# Designing a nanobody against an AraC/XylS-type protein

The target, an HTH araC/xylS-type domain-containing protein from Bacillota (possibly one domain of it): MSSMDEVIMAINFIEANLTKKMDLDMISGAVHYSKYHLHRVFSDTVGLTIHDYIQRRQLTESAKLLVFSCKPIVQIAFLSGYQSQQAFTNAFTAMYRMPPNMYRENERFSPSE

The starting nanobody: QVQLVESGGGLVQAGGSLRLSCAASGSISEINIMGWYRQAPGKQREVVATSFGGNYIKYADSVKGRFTISRDNDKNTVDLQMNNLKPEDTADYYCRALVKLLSGSIDLYWGQGTQVTVSS

Modelled complex:
Amino acid sequence: MSSMDEVIMAINFIEANLTKKMDLDMISGAVHYSKYHLHRVFSDTVGLTIHDYIQRRQLTESAKLLVFSCKPIVQIAFLSGYQSQQAFTNAFTAMYRMPPNMYRENERFSPSE
Amino acid sequence: QVQLVESGGGLVQAGGSLRLSCAASGSISEINIMGWYRQAPGKQREVVATSFGGNYIKYADSVKGRFTISRDNDKNTVDLQMNNLKPEDTADYYCRALVKLLSGSIDLYWGQGTQVTVSS
């Protein structure tokens, strides 16, 4: 099995588990590969760390939930793999340059046309 | 199947500029990651610049401030503007993309590469 196949397996595992808190141990166990090698190969192949990839994917899905659902922000934080609303709000704000509640208001108002 | 095609390589004097372009075609639903990698003769391949989702960009330290990645999601292209080129930038440059196919599968594609030579 080539190192590219292992990276694709890791990505598919991540994509199937976006609603959960994930760490490198969980992913390396699922693909049966050492943590150090997986971390290096993923970064070399994808151009992002596994942690960065997971975070960005989870926050992208949370943005969809903010716009297209009525779920409370605390519930979206949990569904995005965060253990608190504060951690979610901090990460979302860093990525989208506004807090989740403002993002929801702006996107529902602006793109309704 | 997906094909990545690079263009824009060539010979340039130190201090000069080149613009590389990469176009993706095929059965594409979405491209989450597009980026540029390079490999000099006898060296390991290294990441040059990565664009994720169009709103997150990461550069290698050696090219920060000199190279700019840009992406056109409508055309499925990624460009690399390379300014103030140095002989150390001489390498084969490869486009790479993480692609969600129309089938729903996620897979990784490379381009064929384009040679950049920077003479002193």
């Amino acid at each position: 099995m080539s190192s590219m196949d292992e990276v694709i397996m890791a990505i598919n595992f991540i994509e199937a588990n976006l609603t959960k808190k994930m760490d490198l141990d969980m992913i390396s166990g699922a693909v049966h590969y050492s943590k150090y090698h997986l971390h290096r190969v993923f970064s070399d192949t994808v151009g992002l760390t596994i942690h960065d990839y997971i975070q960005r994917r989870q926050l992208t899905e949370s943005a969809k939930l903010l716009v297209f659902s009525c779920k409370p922000i605390v519930q979206i934080a949990f569904l995005s793999g965060y253990q608190s609303q504060q951690a979610f709000t901090n990460a979302f704000t860093a990525m989208y340059r506004m807090p989740p509640n403002m993002y929801r208001e702006n996107e529902r108002f602006s793109p309704s046309e | 199947q997906v094909q990545l095609v690079e263009s824009g390589g060539g010979l340039v004097q130190a201090g000069g500029s080149l613009r590389l372009s990469c176009a993706a075609s095929g059965s594409i639903s979405e491209i989450n990651i597009m980026g540029w990698y390079r490999q000099a003769p006898g060296k390991q391949r290294e990441v040059v610049a990565t664009s994720f989702g169009g709103n997150y960009i990461k550069y290698a330290d050696s090219v920060k401030g000199r190279f700019t990645i840009s992406r056109d999601n409508d055309k499925n292209t990624v460009d690399l503007q390379m300014n103030n080129l140095k002989p150390e930038d001489t390498a084969d440059y490869y486009c790479r993309a993480l692609v969600k196919l129309l089938s729903g599968s996620i897979d990784l594609y490379w381009g064929q590469g384009t040679q950049v030579t920077v003479s002193s």

The site includes a helical face at target Met4, Ile11 and Glu15, the Thr45–Leu48 stretch, and helical Tyr53, Arg56 and Arg57. Numbering is sequential along each chain, and all mutations are in the nanobody. Structures and binding outcomes alike are computed, with no experiment behind them. Each variant is built on and compared with the baseline, the best design so far.

## CDR3 and CDR1

Problem: Ile33 contacts target Tyr53, Leu98 contacts Ile11 and Tyr53, and Leu108 contacts Met4 and Thr45. What does p.Ile33Val + p.Leu98Met + p.Leu108Val do?

Solution: The variant is a much poorer predicted binder, with no reliable docking. Two shortened side chains and a more flexible one may loosen the fit, but their effects are inseparable.

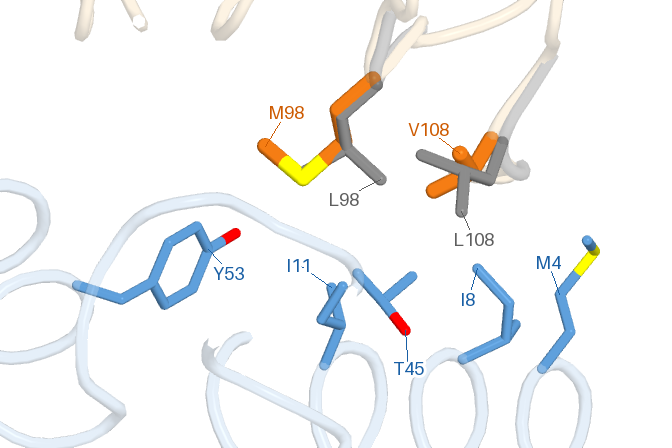
p.Leu98Met + p.Leu108Val, laid onto the baseline's pose near Met4, Ile11 and Tyr53, with old side chains gray, new ones orange and target residues blue. Each close-up shows one of several predicted models, with close polar atoms joined by dashes; a bond that most other predictions lack is treated as absent in the text.

Problem: Leu98 lies against target Ile11 and Tyr53, and Ile106 against Ile11 and Glu15. How does p.Leu98Tyr + p.Ile106Leu fare?

Solution: It is predicted to impair binding severely, leaving the placement uncertain. Tyrosine may crowd position 98, though it is not tested alone.

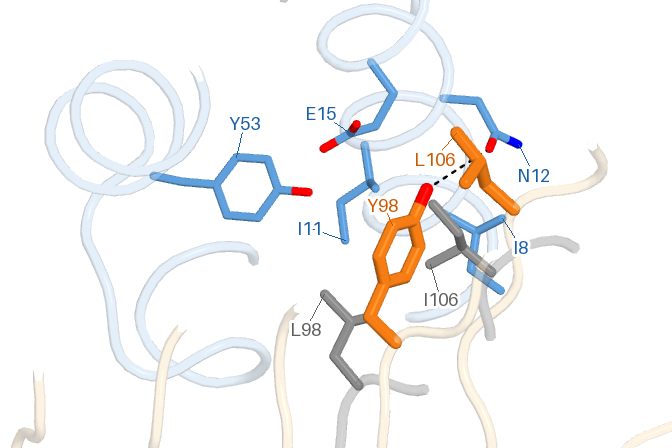
p.Leu98Tyr + p.Ile106Leu near target Ile11, Glu15 and Tyr53.

Problem: Leu108 rests on target Met4 and Thr45. What follows from p.Leu108Thr?

Solution: This mutation alone gives a far poorer predicted binder with no dependable pose. Short, polar threonine probably cannot replace leucine's hydrophobic packing.

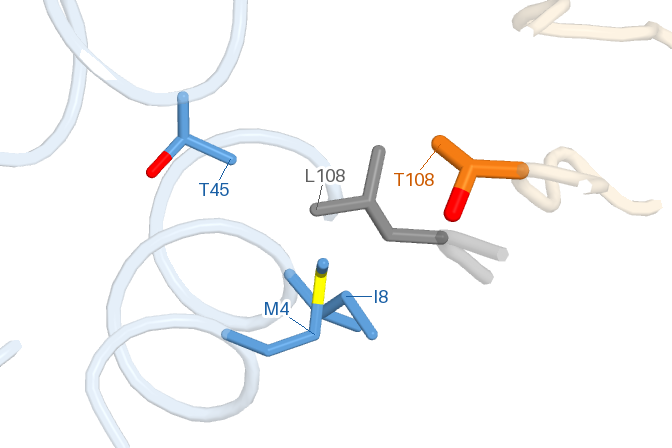
p.Leu108Thr near target Met4, Ile8 and Thr45.

Problem: Ile106 contacts target Ile11 and Glu15. What does p.Ile106Phe do?

Solution: It is predicted to improve binding and becomes the baseline. Phe106 keeps both contacts, and a backbone hydrogen bond with target Asn12 appears. The broad ring probably covers the helix more fully.

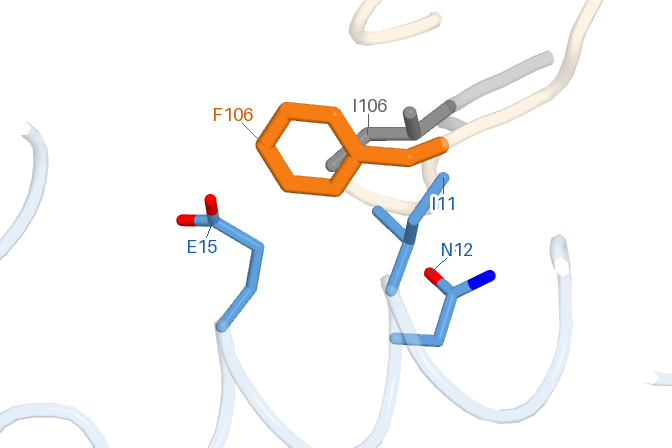
p.Ile106Phe near target Ile11, Asn12 and Glu15.

Problem: Ser105 grazes target Asn12. How does p.Ser105Thr compare?

Solution: Predicted binding is essentially unchanged, so the baseline stays. Threonine also only grazes Asn12, its extra methyl apparently finding little to cover.

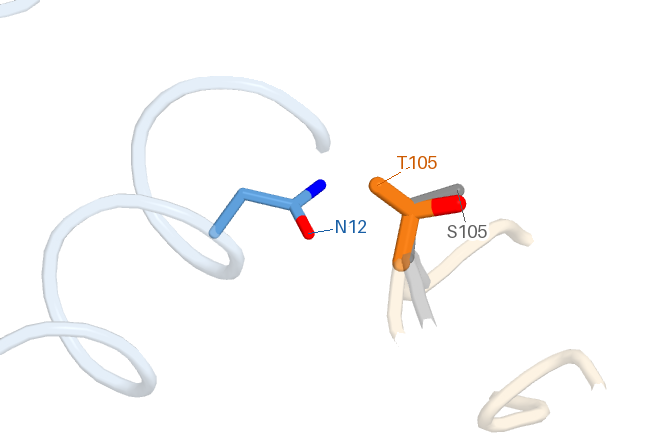
p.Ser105Thr beside target Asn12.

Problem: Asn32 brushes target Glu15, Tyr53 and Arg57, while Phe106 engages Ile11, Asn12 and Glu15. What about p.Asn32Lys + p.Phe106Lys?

Solution: The variant is a much poorer predicted binder and cannot be placed reliably. Any attraction to Glu15 may be outweighed by losing the ring or bringing positive charge near Arg57.

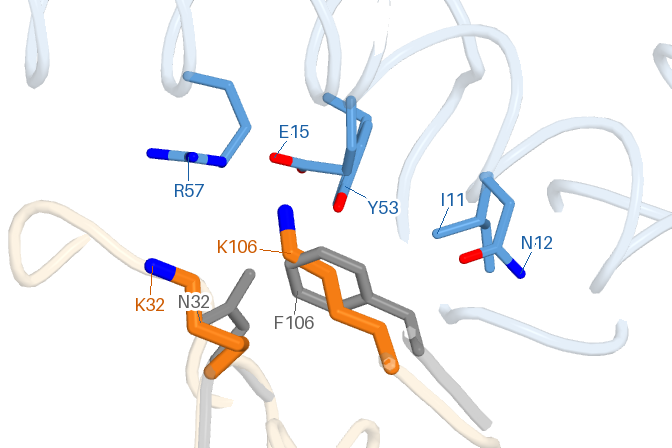
p.Asn32Lys + p.Phe106Lys, laid onto the baseline's pose near target Ile11, Glu15 and Arg57.

## The CDR2 and CDR3 patches

Problem: Phe52 contacts target Leu48, Tyr53, Arg56 and Arg57; Tyr56 contacts Leu48 and Arg56; Ile57 has no stable partner. What does p.Phe52Val + p.Tyr56Phe + p.Ile57Lys do?

Solution: The combination is predicted to impair binding. Phe56 keeps both contacts and Lys57 makes none, while Val52 loses Tyr53 and Arg57. The missing ring at 52 is the likeliest cause, though not isolated.

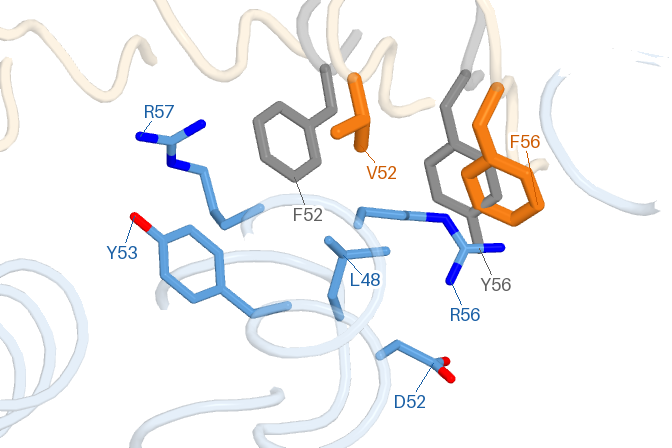
p.Phe52Val + p.Tyr56Phe near target Leu48, Tyr53, Arg56 and Arg57.

Problem: In this baseline, Leu108 sits on target Met4 and Ile8. How does p.Leu108Val fare alone?

Solution: It is a poorer predicted binder. Valine only skims Met4, Ile8 and Ile11. Binder Tyr37 gains a hydrogen bond to the target's Asp44 backbone, but binder Thr50 loses Leu48. As with threonine, reach seems to be lacking.

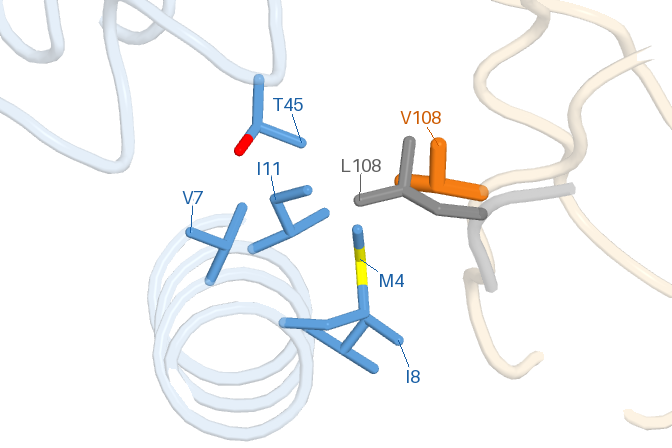
p.Leu108Val near target Met4, Ile8 and Ile11.

Problem: Leu98 contacts target Ile11 and Tyr53, Ser105 grazes Asn12, and Phe106 engages Ile11, Asn12 and Glu15. What follows from p.Leu98Val + p.Ser105Asp + p.Phe106Leu?

Solution: The result is a poorer predicted binder. Val98 loses Tyr53, Asp105 has no steady partner, and Leu106 loses the Asn12 bond. Binder Asn32 gains a hydrogen bond to Tyr53, apparently too little to offset smaller hydrophobic side chains.

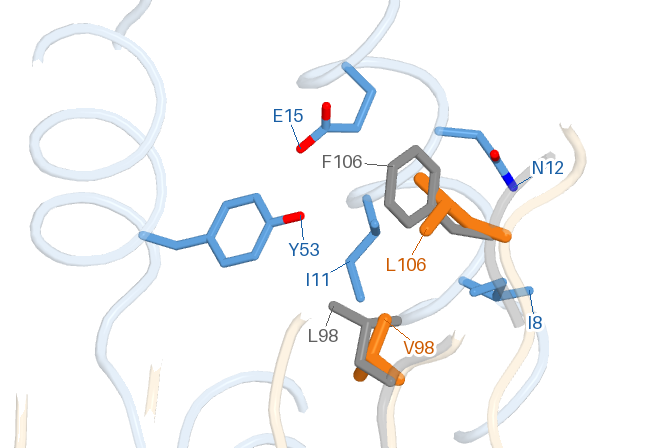
p.Leu98Val + p.Phe106Leu near target Ile11, Asn12, Glu15 and Tyr53.

Problem: Tyr56 lies against target Leu48 and Arg56. What does p.Tyr56Gln do?

Solution: The mutation is predicted to impair binding. Glutamine contacts Arg56 and Met95 but loses Leu48. Binder Glu30 gains a salt bridge with target Lys64, while binder Val47, Thr50 and Phe52 lose Gly47, Leu48 and Tyr53, respectively. The ring may seat this whole patch.

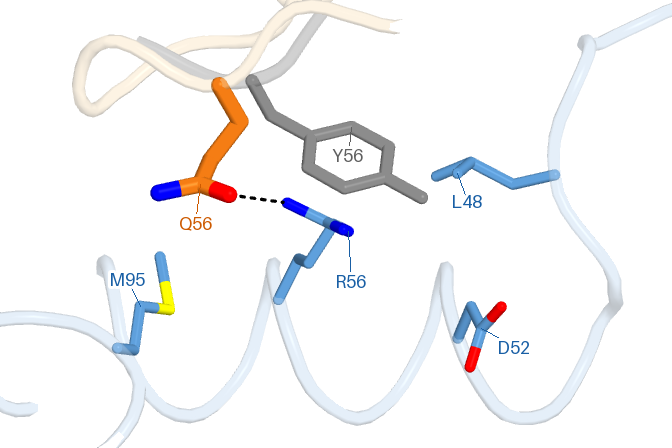
p.Tyr56Gln near target Leu48, Arg56 and Met95.

Problem: Arg96 contacts target Thr45 and hydrogen-bonds to its backbone; Phe106 engages Ile11, Asn12 and Glu15. How does p.Arg96Lys + p.Phe106Tyr compare?

Solution: Predicted binding is about level, and the baseline stands. Lys96 loses the bond and only brushes Thr45 and Val46. Tyr106 keeps the ring's contacts and adds a hydrogen bond to Glu15, so loss and gain may cancel.

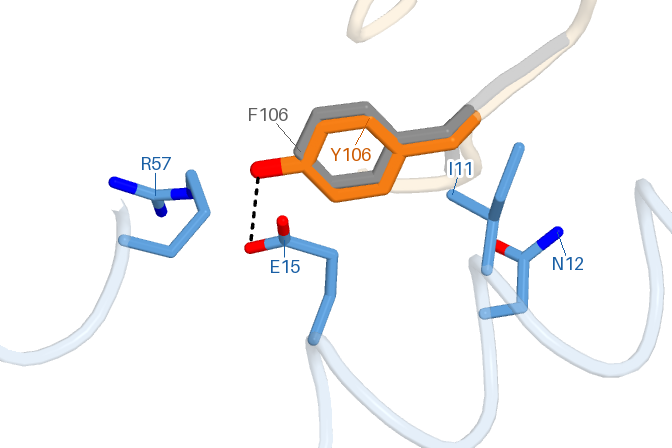
p.Phe106Tyr near target Ile11, Asn12 and Glu15.

Problem: Phe52 contacts target Leu48, Tyr53, Arg56 and Arg57, and Leu98 contacts Ile11 and Tyr53. What about p.Phe52Asn + p.Leu98Asp?

Solution: This pair is predicted to impair binding greatly, and no trustworthy pose emerges. Both replace hydrophobic packing with polar groups, which are probably costly to bury here.

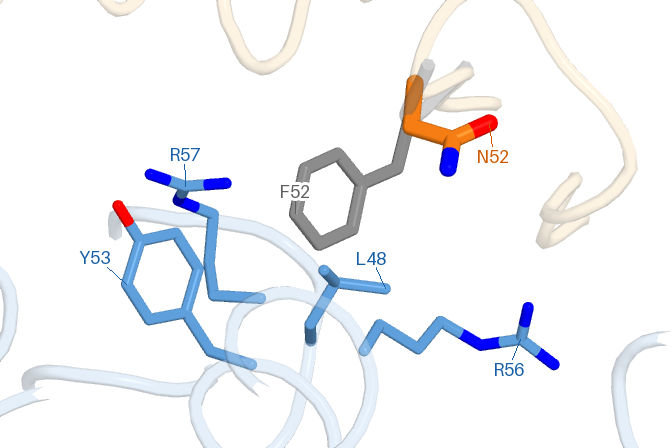
p.Phe52Asn, laid onto the baseline's pose near target Leu48, Tyr53, Arg56 and Arg57.

Problem: Leu98 and Phe106 share target Ile11; the former also reaches Tyr53, the latter Asn12 and Glu15. What does p.Leu98Val + p.Phe106Ile do?

Solution: It gives a poorer predicted binder. Val98 only skims its partners. Ile106 keeps its contacts, including the Asn12 backbone bond, so that bond does not require a ring. Reduced hydrophobic coverage is a plausible explanation.

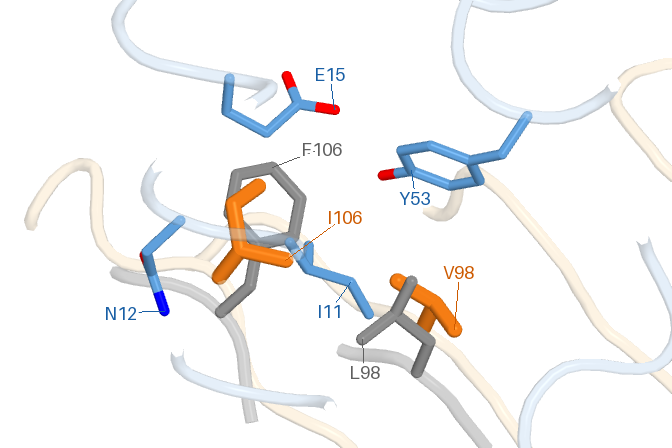
p.Leu98Val + p.Phe106Ile near target Ile11, Asn12, Glu15 and Tyr53.

## The rim

Problem: Asn32 brushes target Glu15, Tyr53 and Arg57, and Asp107 brushes Ile8. How does p.Asn32Ile + p.Asp107Asn fare?

Solution: It is a much better predicted binder and becomes the baseline. Ile32 only grazes Tyr53 and Arg57, and Asn107 grazes Ile8, so contacts do not explain the gain. Lower polarity beside hydrophobic surface may help, but neither mutation is isolated.

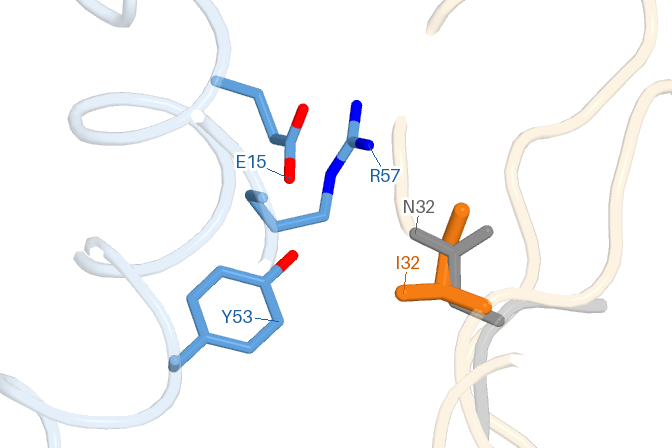
p.Asn32Ile near target Glu15, Tyr53 and Arg57.

Problem: Gly54 and Ile57 have no stable partners, and Ser105 grazes target Asn12. What follows from p.Gly54Glu + p.Ile57Phe + p.Ser105Thr?

Solution: The trio is predicted to improve binding and is carried forward. The mutated positions gain no contacts, but binder Ile33 and Lys58 now reach target Leu48, while Phe52 loses Tyr53. Since p.Ser105Thr alone was neutral earlier, a shift in CDR2 may be responsible.

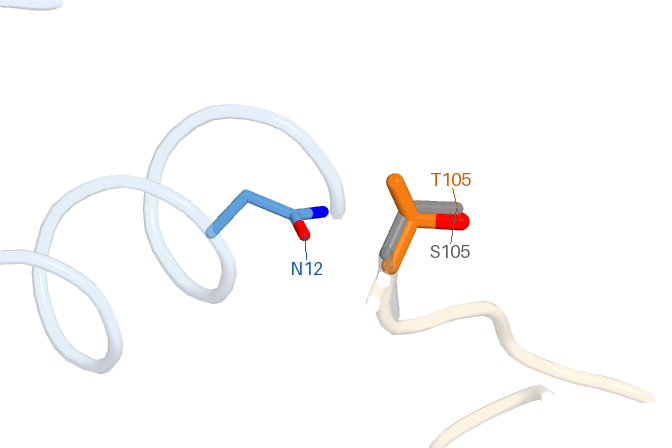
p.Ser105Thr next to target Asn12.

## Around target Gly47 and Leu48

Problem: Ile33 now contacts target Leu48 and Tyr53. What does p.Ile33Phe do?

Solution: The variant is a poorer predicted binder. Phe33 trades both partners for Val46. Binder Phe52 regains Tyr53, but binder Val47 and Thr50 lose their packing on the Gly47–Leu48 loop, and binder Glu30 nears the like-charged target Glu61. The ring seems too bulky.

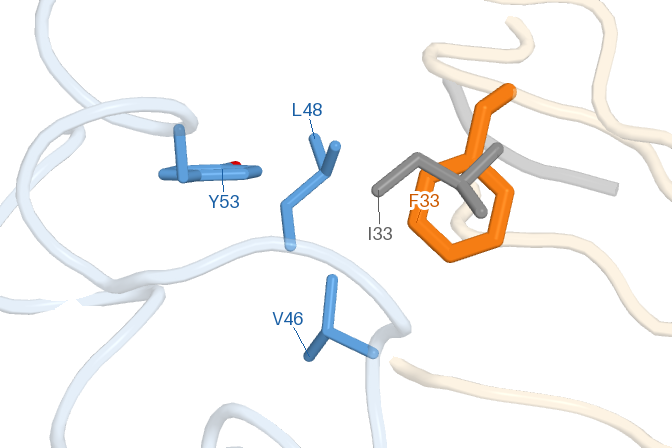
p.Ile33Phe near target Val46, Leu48 and Tyr53.

Problem: Thr50 contacts target Gly47 and Leu48 and hydrogen-bonds to the Gly47 backbone. What about p.Thr50Ala?

Solution: It is predicted to impair binding. Alanine makes no steady contact, and binder Ile33 loses Leu48, although Phe52 regains Tyr53. Threonine's hydroxyl and bulk probably both help hold this loop.

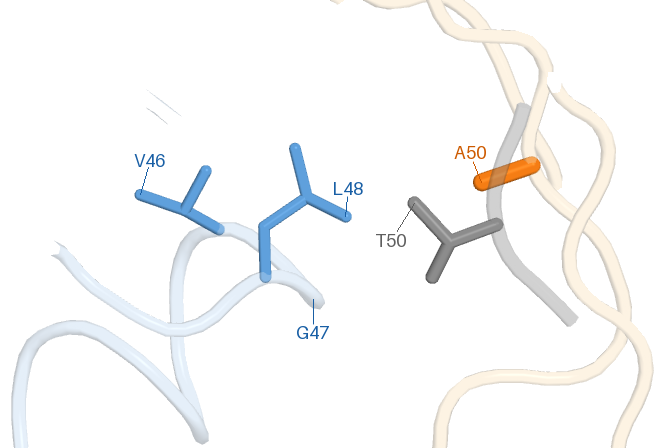
p.Thr50Ala near target Val46, Gly47 and Leu48.

## What the target wants

The best design carries p.Asn32Ile + p.Gly54Glu + p.Ile57Phe + p.Ser105Thr + p.Ile106Phe + p.Asp107Asn. It is a far better predicted binder than the start, with a confidently modelled interface.

Its sequence: QVQLVESGGGLVQAGGSLRLSCAASGSISEIIIMGWYRQAPGKQREVVATSFGENYFKYADSVKGRFTISRDNDKNTVDLQMNNLKPEDTADYYCRALVKLLSGTFNLYWGQGTQVTVSS

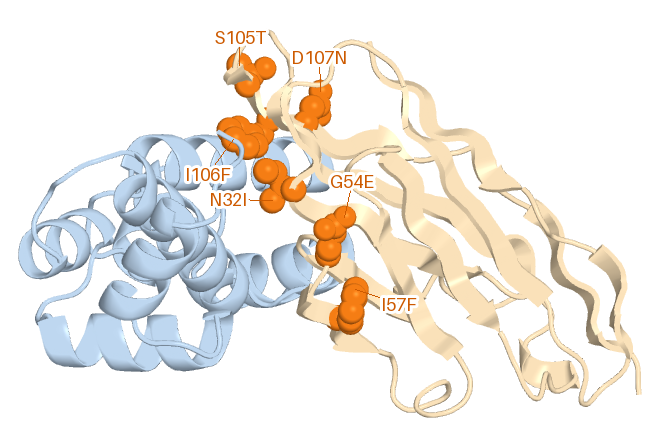
The final complex, with the target pale blue, the binder pale orange and side chains differing from the start as orange spheres.

Along the target's Met4–Glu15 face, the predictions favor an aromatic ring at binder position 106 and leucines at 98 and 108, with Trp110 against Met4. Around target Leu48 and Arg56, they favor rings at 52 and 56, isoleucine at 33, and threonine at 50, bonded to the Gly47 backbone. In the final model, binder Tyr37 and Arg96 hydrogen-bond to the target's Thr45 backbone, and binder Lys58 forms a salt bridge with target Asp52.

At the rim, the predictions favor Ile32 with Asn107, as a pair. They disfavor shortening position 108, a ring at 33, alanine at 50, and small polar or charged replacements for the hydrophobic side chains that carry the interface.